The target is an FeS cluster biogenesis domain-containing protein from Erysipelotrichaceae, possibly represented here by a single domain, and the binder is an antibody Fv.

Target sequence: MELIIAKDALSKMKKLLPMQHDFLLHLDDGQGIDFHEHVSCSVNLHFRLLEVKDHHMHPAYDVRIESTIGPVYVKSYSVMYLDPINYIRLGGYGEFQLAGKYAGNIDANLSVTLYE

Starting design: VH: EVQLQESGPSLVKPSQTLSLTCSVTGDSFIYDRWSWIRKFPGNKLEYMGYIVYNGGTEYHPSLKSRISITRDTSKNQYYLQLNSVTTEDTATYYCARTPASYWGQGTSVTVSS VL: DIVLTQSPATLSVTPGDSVSLSCRASQSAFVEIHWYQQKSHESPRLLIKYASQLASGIPSRFSGSGSGTDFTLSINSVETEDFGMYFCQQVGDEPFTFGGGTKLEIK

Co-folded model of the target and the binder:
């Protein structure tokens, strides 16, 4: 499974993140890291790309995927919502989007944050 | 550790179908591309195509009319079928799992009368 | 199709020399370039993924650089086991394509 980060998306990501530690692609499904957001009524999946100090901080992120920024870790359950080949790109308003080769847009408003 | 091994005939007649099997052993990450790649005489490599775990396939456009890549998850095998072969299909055929880059040893196939 | 042009076609060196192998793409592949080594009677071996990421188990004397259309594989202090063929592959656009290869041989 792969995650390809487009050149313009990577440039924006480098302005927002230190790019020095590990990365998680987190699905907001109530498992793993808890963000305490009340978004359970959304019909759309919400993903976060997180920079974390160490991907071992939570045992749920046990699946490694290859990417243009090195390894990215995901929860085993979230794999069913991803494609074999996935993209992070910028939309028309400069927002991050997560897309799949076969599924099209997976998350039209991907969050990209440092997790402290 | 993941290991891949190609098997099939070493000699095929023109106009026949070339059928190869890739047997996969070890703990494998099924979410990668399961590819067929061939090396012609003269060291030219061609990426023939791949299959992914959801059944999606991509084929080289020059082969699209005569290639089929399929998978049997119960046997941990995937297959190449190349129809209507000519002498120009003489090559060493590799199965490979990418991007993690596990390759079989390769199997030499000659297409000759 | 993205055409990859590798140069030189053959590079003759003495063990201990440092070398650079070139791969140029006919259009941008960004960083979606992989490098492989293939020795006689062996399967290809991944050295570098996504232009610059060292593959698992590959000695640190190997390194990759480049983005867009110009890519380089570097070998710092060539060892006798390094002689063989080197191929670049682009995975930025389908169909995926390989370069014609560079033969690294003993001088």
């Amino acid at each position: 499974m792969e995650l390809i980060i487009a050149k313009d998306a990577l440039s924006k990501m480098k302005k927002l993140l230190p790019m020095q530690h590990d990365f998680l692609l987190h699905l907001d499904d109530g498992q793993g890291i808890d963000f305490h957001e009340h978004v359970s009524c959304s019909v759309n999946l919400h993903f976060r790309l997180l920079e974390v100090k160490d991907h071992h901080m939570h045992p749920a992120y046990d699946v490694r995927i290859e990417s243009t920024i090195g390894p990215v870790y995901v929860k085993s359950y979230s794999v069913m919502y991803l494609d074999p080949i996935n993209y992070i790109r910028l939309g028309g308003y400069g927002e991050f989007q997560l897309a799949g080769k076969y599924a099209g847009n997976i998350d039209a408003n991907l969050s990209v944050t440092l997790y402290e | 550790e993941v290991q891949l091994q190609e098997s099939g005939p070493s000699l095929v007649k023109p106009s026949q179908t070339l059928s190869l099997t890739c047997s996969v052993t070890g703990d494998s990450f099924i979410y990668d591309r399961w590819s067929w790649i061939r090396k012609f005489p003269g060291n030219k490599l061609e990426y023939m195509g791949y299959i992914v775990y959801n059944g999606g396939t991509e084929y080289h456009p020059s082969l699209k009319s005569r290639i089929s890549i399929t998978r049997d998850t119960s046997k941990n095998q995937y297959y190449l079928q190349l129809n209507s072969v000519t002498t120009e299909d003489t090559a060493t055929y590799y199965c490979a799992r990418t991007p993690a880059s596990y390759w079989g040893q390769g199997t030499s196939v000659t297409v000759s009368s | 199709d993205i055409v990859l042009t590798q140069s030189p076609a053959t590079l003759s060196v003495t063990p201990g020399d440092s070398v650079s192998l070139s791969c140029r793409a006919s259009q941008s592949a960004f960083v979606e370039i992989h490098w492989y080594q293939q020795k006689s009677h062996e399967s290809p071996r991944l050295l570098i993924k996504y232009a610059s990421q060292l593959a698992s188990g590959i000695p640190s004397r190997f390194s990759g650089s480049g983005s867009g259309t110009d890519f380089t594989l570097s070998i710092n202090s060539v060892e006798t086991e390094d002689f063989g063929m080197y191929f670049c592959q682009q995975v930025g656009d389908e169909p995926f394509t390989f370069g014609g290869g560079t033969k690294l041989e003993i001088k």

The site includes the target's N-terminal Met1, the strand bearing Glu2 and Ile4, and the helical Lys7. It also takes in the stretch from Val63 to Thr68, the nonpolar Val79, Pro84 and Ile85, and a loop carrying Lys101 and Tyr102. Antibody residues take the prefix H: or L: and are numbered sequentially along each chain; target residues have no prefix. All structures and affinity changes are predictions, with no experimental measurement behind them. Each mutant is made from the running best, initially the starting design, and compared with it.

With H:G56I, in CDR-H2, predicted affinity increases. Glycine only grazes Tyr102, whereas isoleucine supplies a branched hydrocarbon side chain that rests against it, probably burying more nonpolar surface. Elsewhere, L:Glu32 gains contact with Ile4 and L:Tyr50 with Glu66, while H:Tyr50 leaves Ile85 and H:Glu58 loses its salt bridge to Lys101. This mutant becomes the running best.

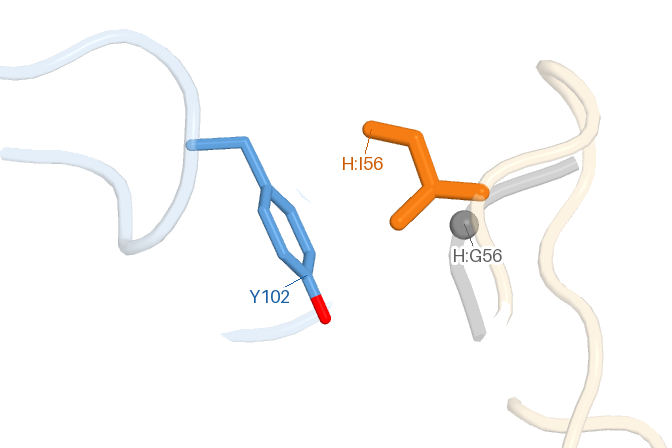
H:G56I beside Tyr102, with the old side chain in gray, the new one in orange and target residues in blue, as in every close-up. In every panel, a dashed line is a polar contact in that particular model; the text follows the consensus of the predictions, so the two can differ.

The CDR-H1 replacement H:Y31F makes predicted affinity fall sharply. Tyrosine lies against Met1 and Val79. Phenylalanine keeps Val79, exchanges the packing against Met1 for Val63, and forms a backbone hydrogen bond with Met1. The ring may sit differently without its hydroxyl, but these contacts do not explain so large a loss.

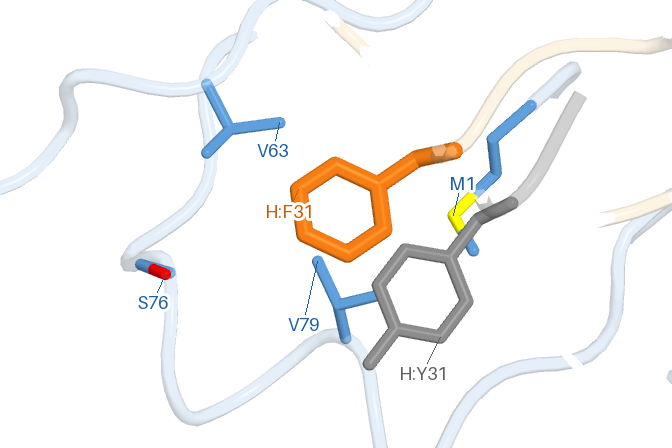
H:Y31F with Met1, Val63, Ser76 and Val79.

Predicted affinity also falls steeply with L:Y50P, in CDR-L2. The tyrosine hydrogen-bonds to Glu2 and lies against Ile4, Glu66, Ser67 and Thr68, bridging separate stretches of the target. With proline, the complex cannot be modelled reliably. Proline has neither the hydroxyl nor the broad ring, and it may also distort the loop.

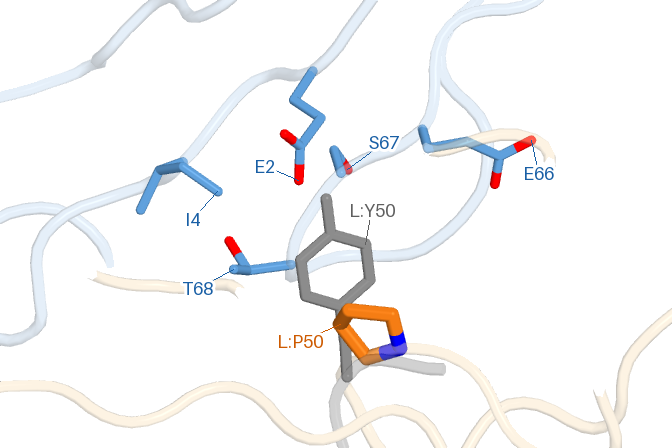
L:Y50P, overlaid on the earlier design's pose, with Glu2, Ile4, Glu66, Ser67 and Thr68.

For H:Y31R, predicted affinity decreases. Arginine reaches Met1 and Val79 just as tyrosine does, so the identity of the partners does not account for the difference. A flexible, charged side chain is plausibly a poorer match for these nonpolar residues.

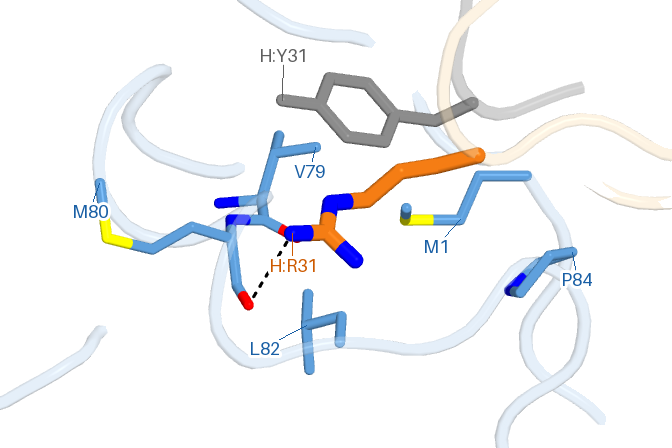
H:Y31R with Met1, Val79, Met80, Leu82 and Pro84.

L:E32L, in CDR-L1, raises predicted affinity. Both side chains touch Ile4, but leucine offers it hydrocarbon without bringing a carboxylate along, which probably lowers the cost of shedding water. In addition, H:Tyr50 gains a hydrogen bond to Lys101, and L:Tyr50 shifts its packing from Ile4 to Glu2. The replacement joins H:G56I in the running best.

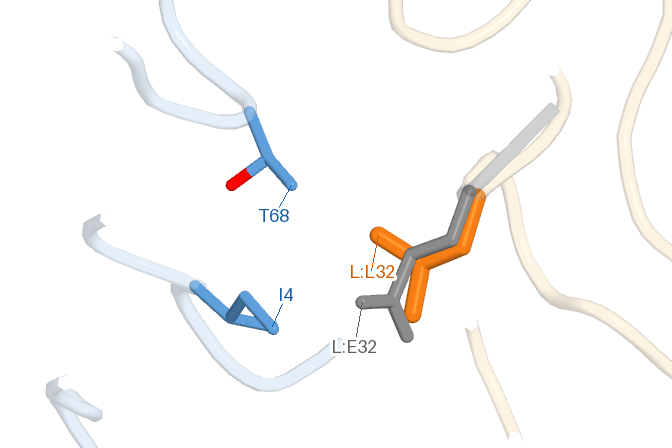
L:E32L with Ile4 and Thr68.

When H:D32N is introduced into CDR-H1, predicted affinity falls. Asparagine preserves the aspartate's hydrogen bond to the Met1 backbone, but H:Phe29 loses contact with Met1 and Val79, and L:Tyr50 no longer lies against Glu2. A neutral amide may hold this region less firmly than a carboxylate, especially near the positively charged amino terminus of the modelled chain.

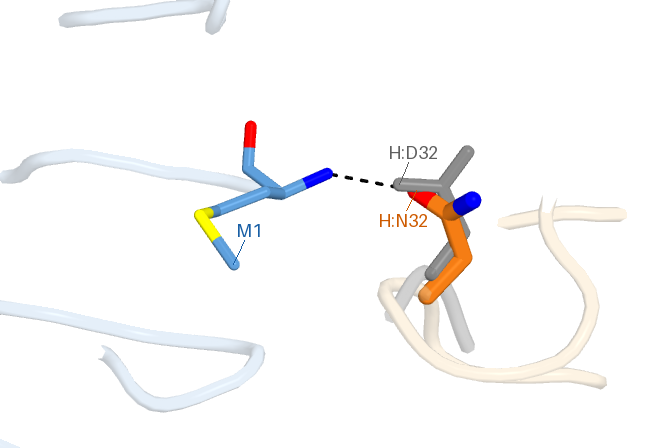
H:D32N beside Met1.

At the next position in the loop, H:R33Y decreases predicted affinity. Arginine both rests against Ile85 and forms a salt bridge with Glu2. Tyrosine retains the nonpolar contact but has no charge to offer, so the missing ion pair is the likely cause.

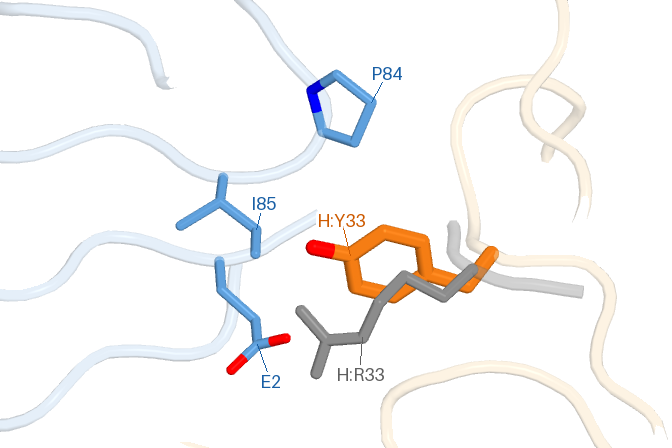
H:R33Y with Glu2, Pro84 and Ile85.

A large fall in predicted affinity follows H:P99R, in CDR-H3. Proline fits against Glu2 and Glu66, whereas the arginine mutant has no dependable modelled position on the target. Although acidic neighbors might seem to invite a positive charge, arginine may be too bulky here, and it removes proline's restraint on the backbone.

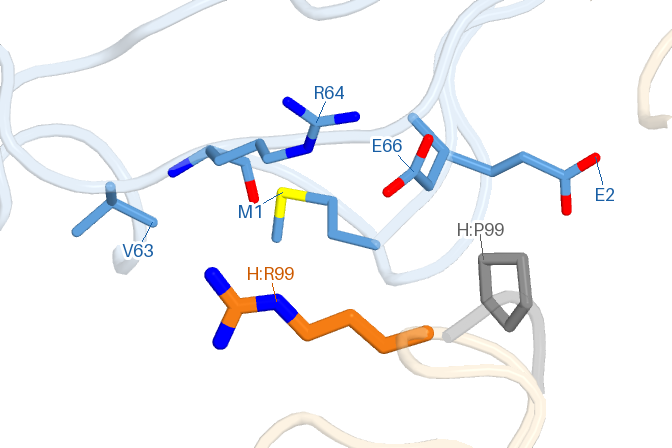
H:P99R, overlaid on the earlier design's pose, with Met1, Glu2, Val63, Arg64 and Glu66.

Predicted affinity rises with H:V52I, in CDR-H2. Isoleucine touches the same Pro84 and Tyr102 as valine, and its extra carbon probably fills the space beside their rings more completely. H:Glu58 gains a hydrogen bond to Tyr102 and H:Tyr31 a backbone hydrogen bond to Met1, although H:Phe29 loses Val79. The running best now carries H:G56I, L:E32L and H:V52I.

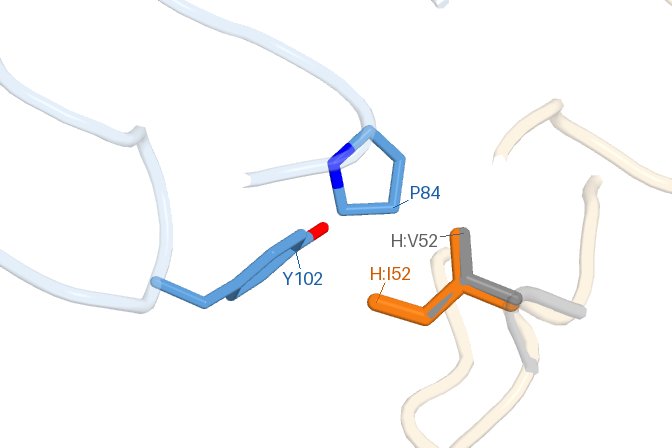
H:V52I with Pro84 and Tyr102.

Enlarging a nearby side chain through H:I56W lowers predicted affinity. Tryptophan still meets Tyr102, but the hydrogen bond from H:Glu58 to that residue disappears, as does the backbone bond between H:Tyr31 and Met1. The large indole may disturb the fit that isoleucine permits.

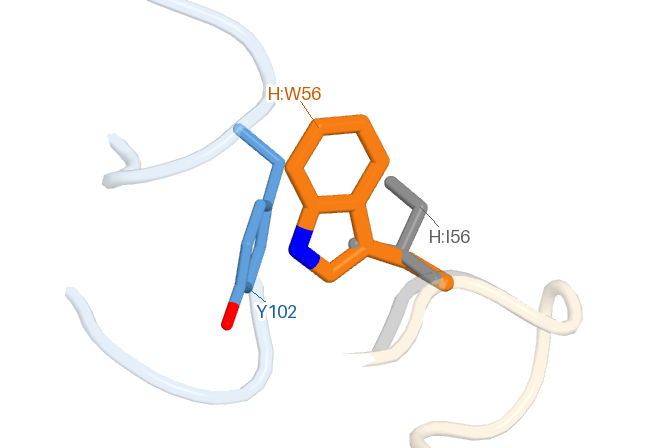
H:I56W beside Tyr102.

With the reversion H:I56G, predicted affinity again decreases. Glycine makes no lasting contact with the target, and the same hydrogen bonds are lost as with tryptophan. L:Lys49 also loses its packing against Glu66, while H:Pro99 gains contact with Glu2. Taken together, the variants at H:56 suggest that Tyr102 is best covered by a nonpolar side chain of moderate size.

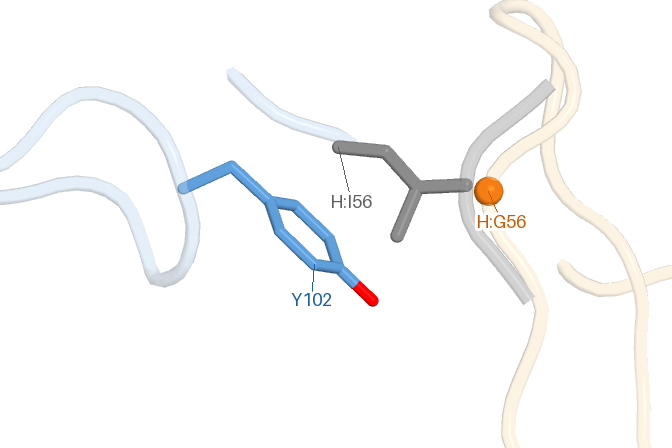
H:I56G beside Tyr102.

H:P99S causes predicted affinity to fall markedly. Serine gives up proline's contact with Glu66, instead touching Glu2 and hydrogen-bonding to the Met1 backbone. Meanwhile, H:Tyr31 loses its backbone bond to Met1 and L:Lys49 its packing against Glu66. Since small serine and large arginine both fare poorly, bulk alone is an unlikely explanation; proline's shape and rigidity probably matter.

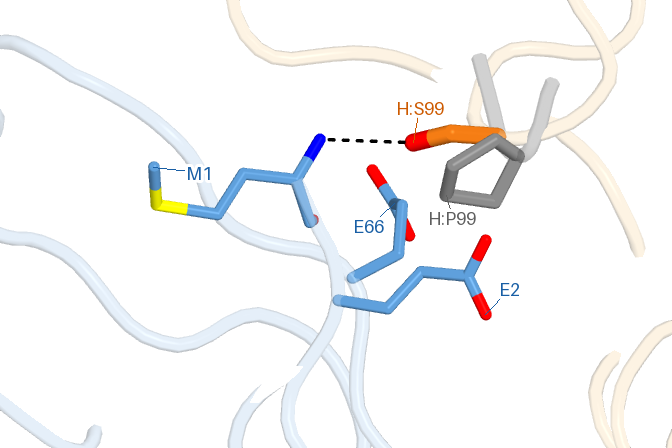
H:P99S with Met1, Glu2 and Glu66.

Predicted affinity is essentially unchanged by L:E94D, in CDR-L3. Aspartate is shorter than glutamate by a methylene group but maintains the salt bridge, perhaps because the flexible Lys101 can adjust. The backbone bond between H:Tyr31 and Met1 is lost here too, suggesting that it is not decisive by itself. The running best keeps glutamate.

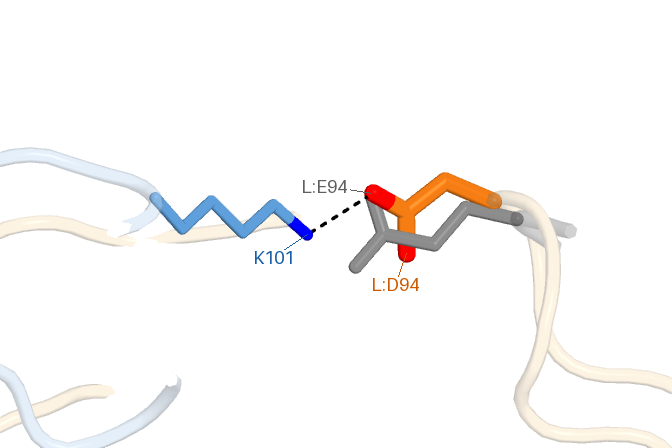
L:E94D beside Lys101.

On making H:Y31V, predicted affinity decreases greatly. Valine still touches Met1 and Val79, but the backbone bond to Met1 goes, and H:Phe29 loses its contact with that residue; H:Pro99 gains contact with Glu2. Because phenylalanine, arginine and valine all fall short, this position seems to need tyrosine's combination of ring and polar tip, although no hydrogen bond from the hydroxyl to the target is seen.

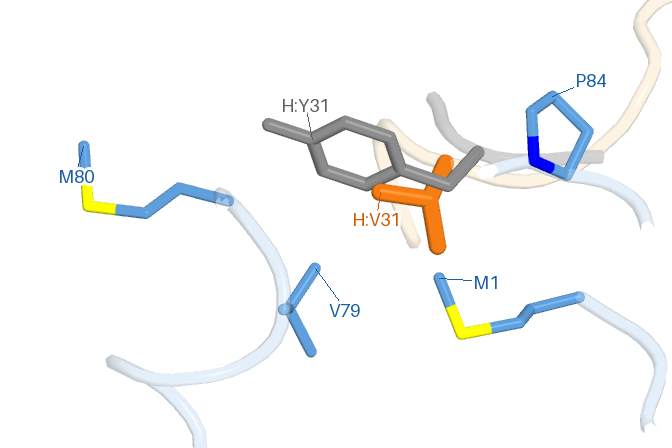
H:Y31V with Met1, Val79, Met80 and Pro84.

The CDR-L1 replacement L:F30R brings a steep fall in predicted affinity. Phenylalanine lies against Lys7, presumably along the hydrocarbon part of its side chain, whereas arginine yields no trustworthy model of the complex. Removing the ring and placing a positive charge beside a lysine could both contribute.

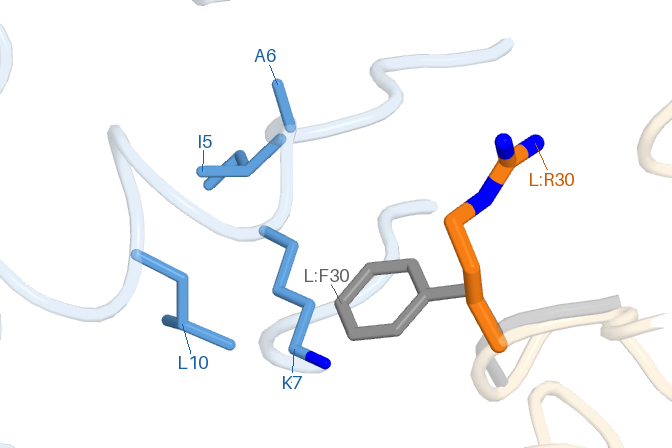
L:F30R, overlaid on the earlier design's pose, with Ile5, Ala6, Lys7 and Leu10.

The best design overall combines H:G56I, L:E32L and H:V52I. Its predicted affinity is far higher than that of the starting design, and its interface is modelled with confidence.

Final design: VH: EVQLQESGPSLVKPSQTLSLTCSVTGDSFIYDRWSWIRKFPGNKLEYMGYIIYNGITEYHPSLKSRISITRDTSKNQYYLQLNSVTTEDTATYYCARTPASYWGQGTSVTVSS VL: DIVLTQSPATLSVTPGDSVSLSCRASQSAFVLIHWYQQKSHESPRLLIKYASQLASGIPSRFSGSGSGTDFTLSINSVETEDFGMYFCQQVGDEPFTFGGGTKLEIK

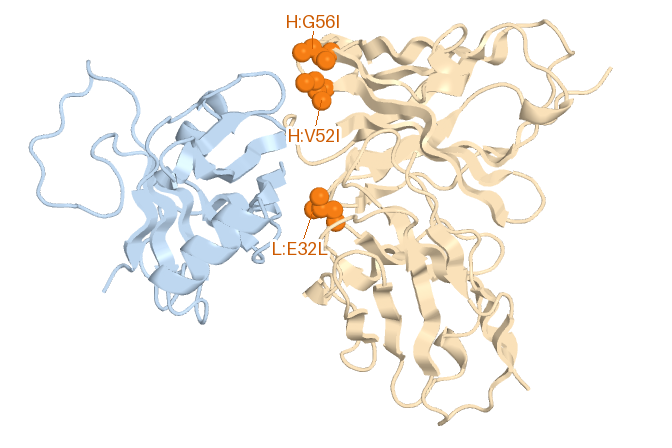
The whole final complex, with the target in pale blue, the binder in pale orange and the side chains that differ from the start as orange spheres.

For this target, the predictions favor medium-sized aliphatic side chains against the nonpolar patches: isoleucine at H:52 and H:56 for Pro84 and Tyr102, and leucine at L:32 for Ile4. They also favor rings at particular positions, namely H:Tyr31 against Met1 and Val79, L:Tyr50 across Glu2 and Glu66 to Thr68, L:Phe30 against Lys7, and the rigid H:Pro99 against Glu66. Charge is preferred where it has a suitable partner, with H:Arg33 pairing with Glu2 and H:Asp32 binding the Met1 backbone, while either acidic residue at L:94 serves Lys101.

The predictions argue against leaving H:56 without a side chain or filling it with tryptophan, placing a carboxylate against Ile4 or arginine beside Lys7, and removing the charges at H:32 and H:33. They weigh most heavily against giving up the rings at H:31, H:99, L:30 and L:50, where even a change as conservative as H:Y31F can carry a large predicted cost.